Biochemist: The target is a copper chaperone-like protein from Leptospira, possibly a single domain of it: MKEIRLTVEGMTCLHCLKTIESALKEAGFTGKANLENREVVYYGKGTTEELSKVKETILKKGYKPE

The starting binder is an antibody Fv: VH: EVQLVESGGGLVQPGGSLRLSCAASGFTFSNSDMHWVRQAPGKGLEWVASIELPEGDTSYADSVKGRFTISADTSKNTAYLQMNSLRAEDTAVYYCARLGSGFSPNIGGYFDYWGQGTLVTVSS VL: DIQMTQSPSSLSASVGDRVTITCRASQSISKYLAWYQQKPGKAPKLLIYSATTLQSGVPSRFSGSRSGTDFTLTISSLQPEDFATYYCQQSNTYSFTFGQGTKVEIK

The predicted pose of the binder on its target:
Amino acid sequence: MKEIRLTVEGMTCLHCLKTIESALKEAGFTGKANLENREVVYYGKGTTEELSKVKETILKKGYKPE
Amino acid sequence: EVQLVESGGGLVQPGGSLRLSCAASGFTFSNSDMHWVRQAPGKGLEWVASIELPEGDTSYADSVKGRFTISADTSKNTAYLQMNSLRAEDTAVYYCARLGSGFSPNIGGYFDYWGQGTLVTVSS
Amino acid sequence: DIQMTQSPSSLSASVGDRVTITCRASQSISKYLAWYQQKPGKAPKLLIYSATTLQSGVPSRFSGSRSGTDFTLTISSLQPEDFATYYCQQSNTYSFTFGQGTKVEIK
Repeated sequence: MKEIRLTVEGMTCLHCLKTIESALKEAGFTGKANLENREVVYYGKGTTEELSKVKETILKKGYKPE
Repeated sequence: EVQLVESGGGLVQPGGSLRLSCAASGFTFSNSDMHWVRQAPGKGLEWVASIELPEGDTSYADSVKGRFTISADTSKNTAYLQMNSLRAEDTAVYYCARLGSGFSPNIGGYFDYWGQGTLVTVSS
Repeated sequence: DIQMTQSPSSLSASVGDRVTITCRASQSISKYLAWYQQKPGKAPKLLIYSATTLQSGVPSRFSGSRSGTDFTLTISSLQPEDFATYYCQQSNTYSFTFGQGTKVEIK
């Protein structure tokens, strides 16, 4: 398991952070977000399939990953 | 005028339960981010829990996860903190607070209104 | 986890003094820091948010500044009502960590 980071366009407020963190948790991921870098960090294997699921989860909430 | 009024504090034995209430007025409660912040006697402030309305999304500090539940009743403009399996280290004044600027870009978050607090004492 | 370390833990000052309180974050938090004042038996009161922005109704003798991970609250001329405990709080993440507080006492 390793630390995987992605930038999320539109994640500019605390509500945004909470929305994304909650959505990732519901999808089975442990992730944390920060305002400084507009960055989500999660722990995983880093496979293409896994990353696609994470990005889809964020996109469904109206935010643009990477 | 924004007002937050906590109630329900008291003396309780370890392992016991207590429910705190936070009655809100002077703002649109159903579209707000409500938090509990506690302060042990003679100590600093510790964030405890939040509920974001209207969605009802909750968050908890690690120290209270699995023991405390935050909830809200928008018909009564009231937030609640159900505290179970209480421990001596939960002894504190519990404040409810409103998070300002949760939706404002690039501002961060701050607690712009606080209640007067309600004391919870967990002691044998 | 982001730790907020305040210094000093306490200080004694006279009315009219310039007072500075420092809060250091254990990692970068950009400008996402707030300052609060708390008097005995009362709830905290917001003074400053986003490191430097004065909350409405707060006297202009209060100011905030940032240099990297070091944040400073300054009271330009201490008044009798300013004797209190001051806290910083980060919100770079959804965890809202507070500093341990700085007590400002009458000399």

How does it sit?

Structural biologist: Numbering each chain sequentially, VH meets the target helix carrying L14, H15 and K18, plus the nearby loop residue T12. VL reaches L14 and K18 too, and covers target N34, L35 and E36. All structures and binding changes here are predicted, not measured.

Biochemist: In the model, does VH L99I tighten or loosen the complex?

Structural biologist: It loosens the modelled complex. VH L99, in CDR-H3, only grazes target L14, and the mutant has no reliable pose. So marginal a contact hardly explains the loss.

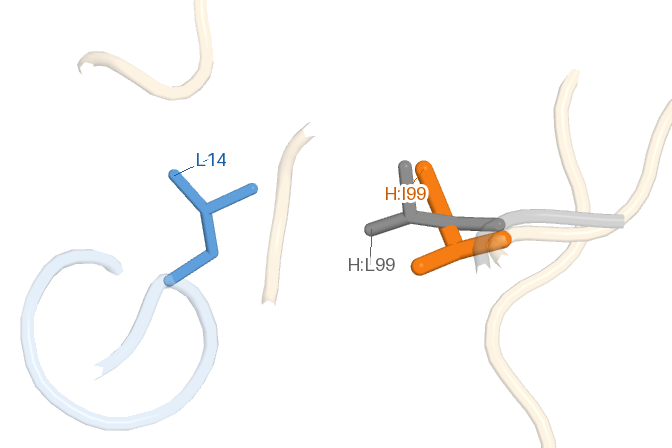
VH L99I overlaid on the earlier pose near target L14, with the old side chain gray, the new orange and target residues blue. Each close-up shows one of several predicted models, with close polar atoms joined by dashes; the discussion ignores those that don't recur across predictions.

Biochemist: Would VH G102R count as affinity-maturing?

Structural biologist: Yes, predicted affinity rises. This CDR-H3 position keeps its backbone hydrogen bonds to target L14 and H15. Elsewhere, VH L99 and VL Y94 settle against L14, and VH D57 gains a backbone hydrogen bond to target K18. Replacing flexible glycine may steady the loop. This becomes the working design.

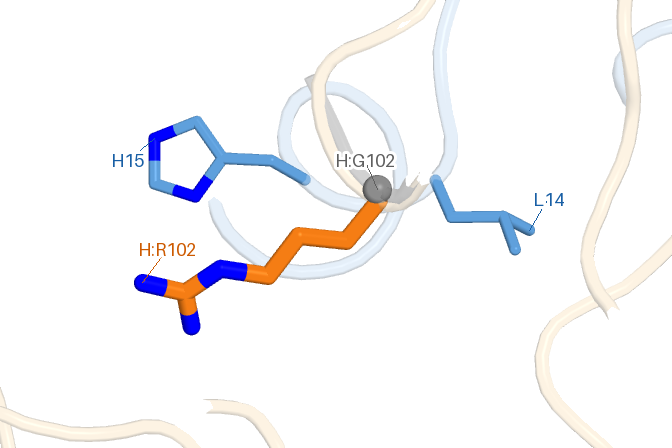
VH G102R with target L14 and H15.

Biochemist: How does VL T93F alter recognition?

Structural biologist: Predicted recognition worsens sharply. The CDR-L3 threonine rests against target N34, on a strand, whereas the mutant cannot be placed confidently. The ring may be too bulky there.

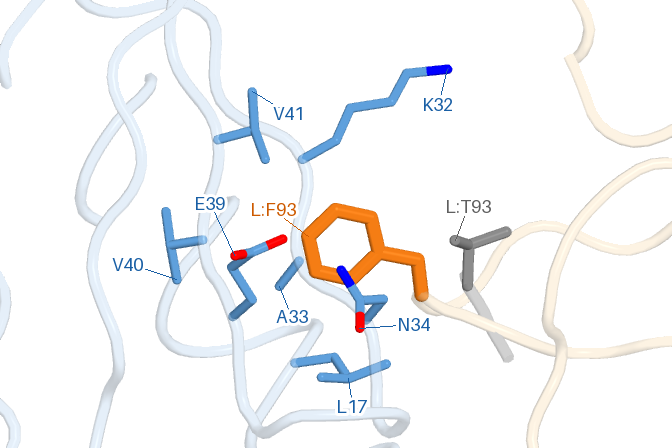
VL T93F overlaid on the earlier pose, with target N34 and its neighbours.

Biochemist: Does VL Y94M make the complex tighter or looser?

Structural biologist: Much looser, in the model. The CDR-L3 tyrosine lies against target L14 and K18, and no dependable pose emerges with methionine. A flexible chain probably cannot replace that broad, rigid surface.

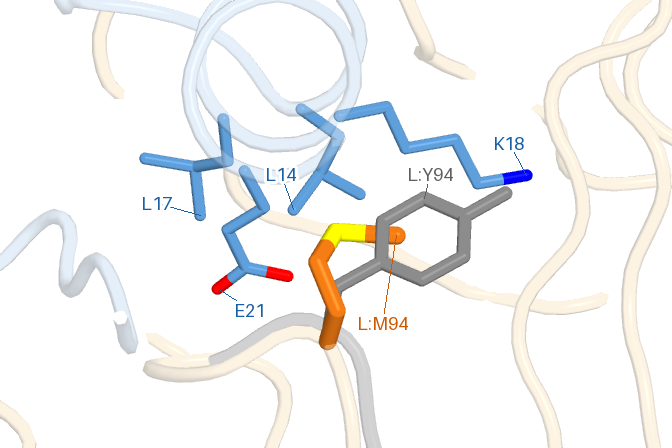
VL Y94M with target L14, L17, K18 and E21.

Biochemist: Does VH E52L mature affinity?

Structural biologist: Yes, computed affinity improves. In CDR-H2, leucine keeps the glutamate's packing against target H15 and K18 but gives up its hydrogen bond to H15, which now bonds with VH D33 and VH E55. That seems to outweigh losing the backbone bonds from VH D57 to K18 and VH R102 to target L14. The mutation joins the working design.

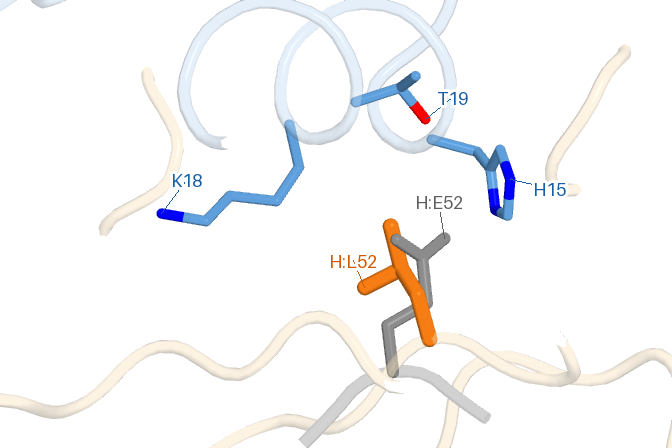
VH E52L with target H15, K18 and T19.

Biochemist: What does VL F96G do to recognition?

Structural biologist: It is predicted to suffer badly. The CDR-L3 phenylalanine covers target L14, and the mutant has no trustworthy pose. Glycine presumably leaves a hole beside that leucine.

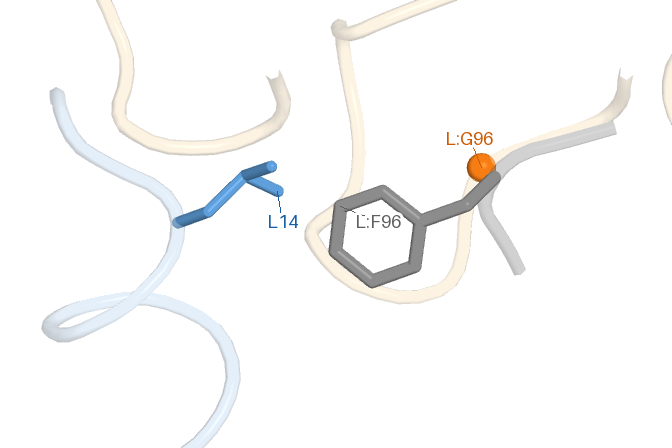
VL F96G overlaid on the earlier pose beside target L14.

Biochemist: Does VH G109F tighten the complex or loosen it?

Structural biologist: It loosens the modelled complex greatly. This CDR-H3 glycine just brushes target L14, and with phenylalanine the placement becomes uncertain. There may be no room for a ring.

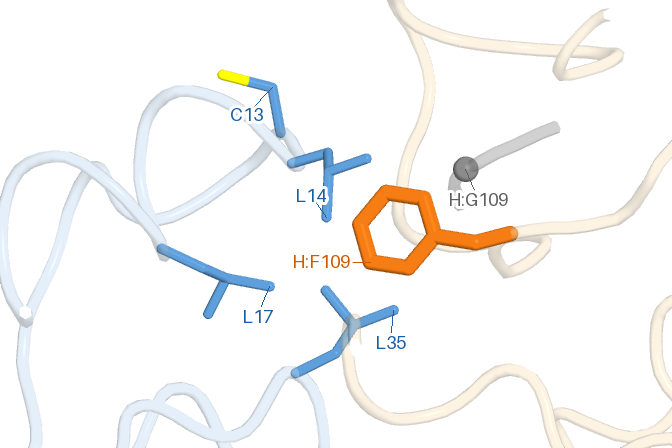
VH G109F with target C13, L14, L17 and L35.

Biochemist: Is VH S59N an affinity-maturing mutation?

Structural biologist: No, it erodes predicted affinity. Both serine and asparagine at this CDR-H2 position hydrogen-bond to target K18 and lie against it, so the contacts don't explain the difference.

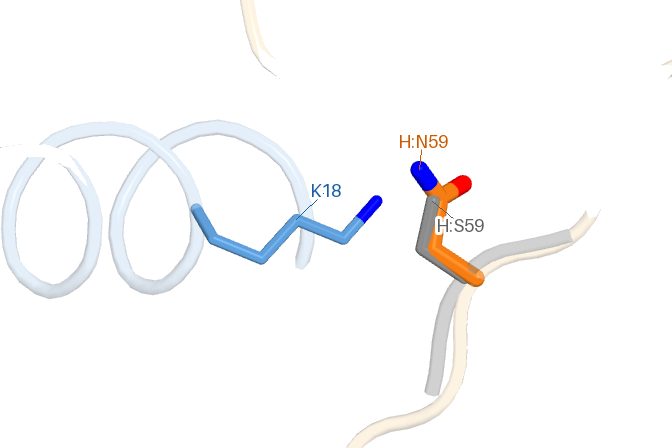
VH S59N with target K18.

Biochemist: How does VH L99Y + VL N92D affect recognition?

Structural biologist: Modelled recognition is far poorer, with no convincing pose. Beforehand, VH L99 skims target L14, while VL N92, in CDR-L3, hydrogen-bonds to the backbone of target L35 and E36. Tyrosine might crowd the interface, or aspartate might repel E36; the pair cannot tell us which.

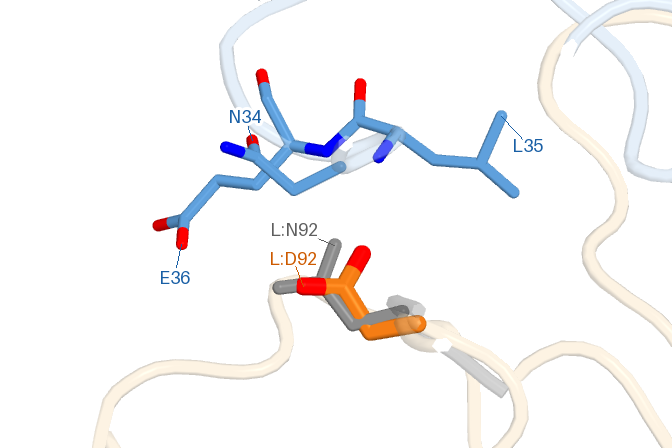
VL N92D overlaid on the earlier pose, with target N34, L35 and E36.

Biochemist: Is the complex tighter or looser with VL Y32F + VL F96L?

Structural biologist: Much tighter, by prediction. VL F32, in CDR-L1, lies against target L35 as the tyrosine did, and VL L96 still meets target L14. A hydrogen bond from VH R102 to target H15 disappears. The nonpolar surfaces may fit better, but the contacts don't account for so large a gain, and neither mutation can be credited alone. Both enter the working design.

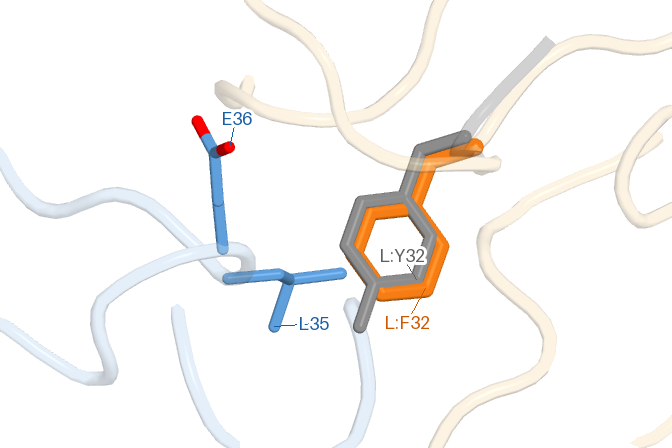
VL Y32F with target L35 and E36.

Biochemist: Would VH P105R + VL S28I mature affinity?

Structural biologist: No, computed affinity falls. In CDR-H3, arginine presses against target T12, which proline scarcely reached. In CDR-L1, isoleucine trades serine's hydrogen bond to target E36 for simple packing. Losing that polar partner or proline's rigidity could be responsible.

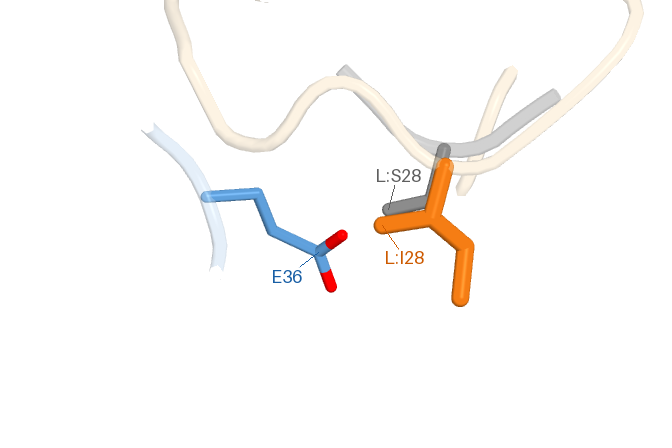
VL S28I with target E36.

Biochemist: How does VH E55S change recognition?

Structural biologist: Predicted recognition is about the same. The CDR-H2 glutamate hydrogen-bonds to target H15, while serine makes no lasting target contact. That bond looks dispensable, perhaps because VH D33 also engages H15. The working design keeps the glutamate.

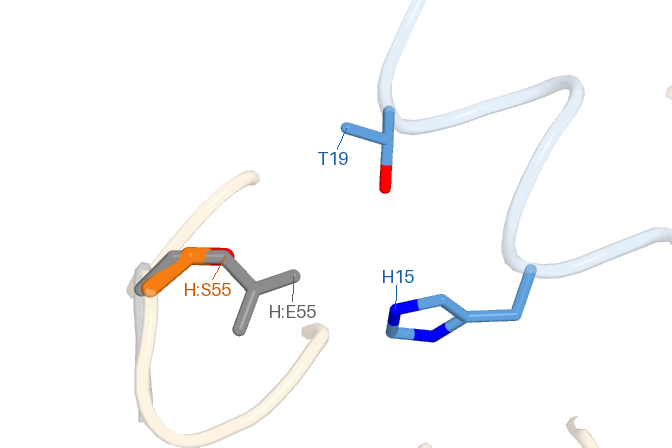
VH E55S with target H15 and T19.

Biochemist: Does VL N92S + VL Y94F tighten or loosen things?

Structural biologist: The modelled complex loosens considerably. Serine keeps backbone contacts with target L35 and E36, loses a hydrogen bond to L35's backbone and gains one to target N34. Phenylalanine covers target L14, L17 and K18 just as tyrosine does, and VL S28 and VL F32 gain packing against E36. The lost bond or missing hydroxyl may matter, but these shifts don't readily explain such a drop.

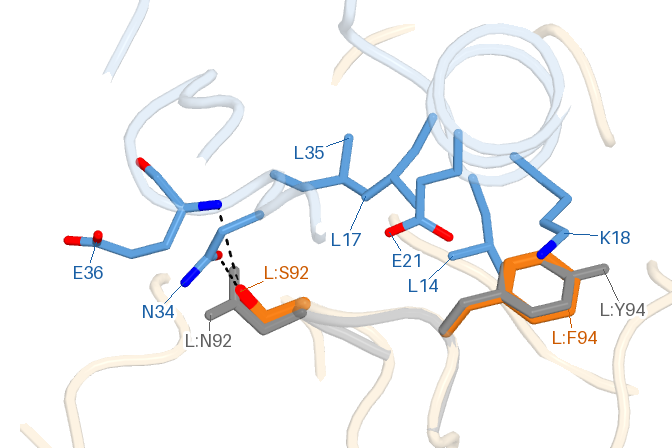
VL N92S + VL Y94F with target L14, L17, K18, E21, N34, L35 and E36.

Biochemist: Is VH S59D + VH R102V affinity-maturing?

Structural biologist: No, predicted affinity drops steeply. Aspartate turns serine's hydrogen bond with target K18 into a salt bridge. Arginine rested on target H15; valine touches both H15 and L14 and makes backbone hydrogen bonds to them. However, VL Y94 loses target L17 and VL L96 loses L14. Despite other gains, including a bond from VL S95 to target K32, that lost hydrophobic packing may dominate. Neither mutation can be singled out.

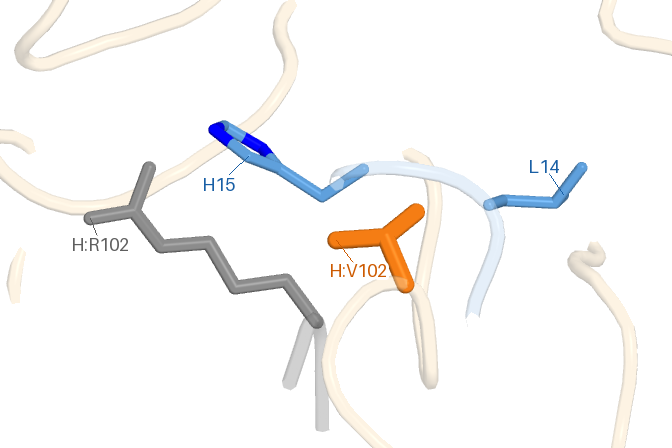
VH R102V with target L14 and H15.

Biochemist: What happens to recognition with VH P105T + VL F32K?

Structural biologist: It deteriorates markedly in the model. Threonine adds a backbone hydrogen bond to target T12, and lysine still lies against target L35. Some contacts appear elsewhere, but VH F103 leaves target H15, VH D57 leaves target S22, and VL N92 loses a bond to L35's backbone. A charge beside that leucine or a more flexible CDR-H3 could be the cause.

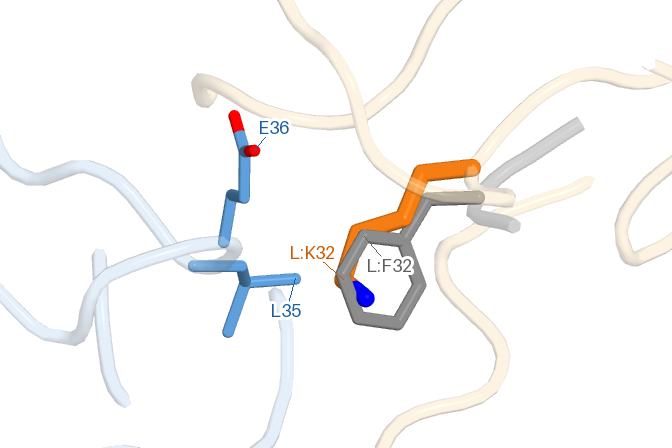
VL F32K with target L35 and E36.

Biochemist: Does VH S59I tighten or loosen the complex?

Structural biologist: It loosens the predicted complex substantially. Isoleucine still touches target K18 but cannot hydrogen-bond to it, and VL Y94 loses target L14 while gaining target E21. Since asparagine keeps the bond and still falls short, this position probably needs smallness as well as polarity.

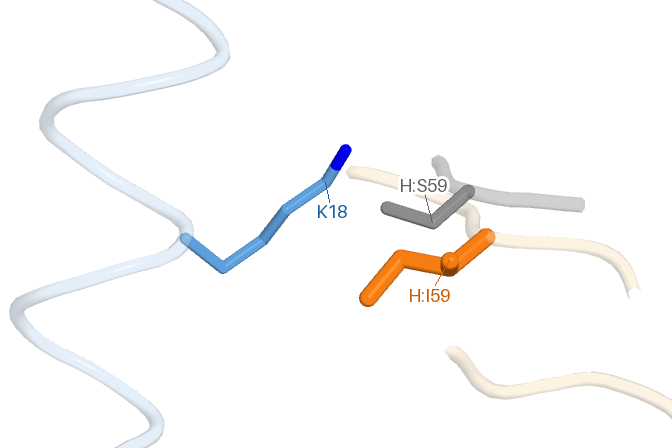
VH S59I with target K18.

Biochemist: Which design comes out best overall?

Structural biologist: The one carrying VH E52L + VH G102R + VL Y32F + VL F96L. It has a confidently modelled interface and is predicted to bind far better than the starting Fv.

Its sequence is: VH: EVQLVESGGGLVQPGGSLRLSCAASGFTFSNSDMHWVRQAPGKGLEWVASILLPEGDTSYADSVKGRFTISADTSKNTAYLQMNSLRAEDTAVYYCARLGSRFSPNIGGYFDYWGQGTLVTVSS VL: DIQMTQSPSSLSASVGDRVTITCRASQSISKFLAWYQQKPGKAPKLLIYSATTLQSGVPSRFSGSRSGTDFTLTISSLQPEDFATYYCQQSNTYSLTFGQGTKVEIK

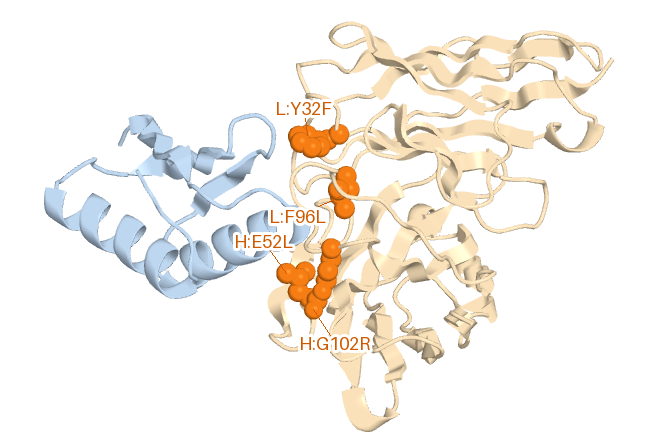
The final complex, with the target pale blue, the binder pale orange and side chains that differ from the start as orange spheres.

Biochemist: So what does this target want from a binder?

Structural biologist: The predictions favor close hydrophobic cover for its exposed leucines. Target L14 is met by leucines at VH 99 and VL 96 and by VL Y94, whose ring also spans L17 and K18. Target L35 takes phenylalanine at VL 32, though that choice and VL L96 are supported only as a pair.

Around target H15 and K18, they favor leucine at VH 52, arginine over glycine at VH 102 and a small hydrogen-bonding serine at VH 59. VH F103 and VH D33 also engage H15, while the bond from VH E55 appears optional. Along target N34 to E36, the best design retains compact polar residues: VL T93, VL N92 and VL S28.

The predictions argue against rings at VH 109 or VL 93, glycine at VL 96, methionine at VL 94, isoleucine at VH 99 and larger residues at VH 59. They also give no reason to trade the existing packing for an extra hydrogen bond or salt bridge.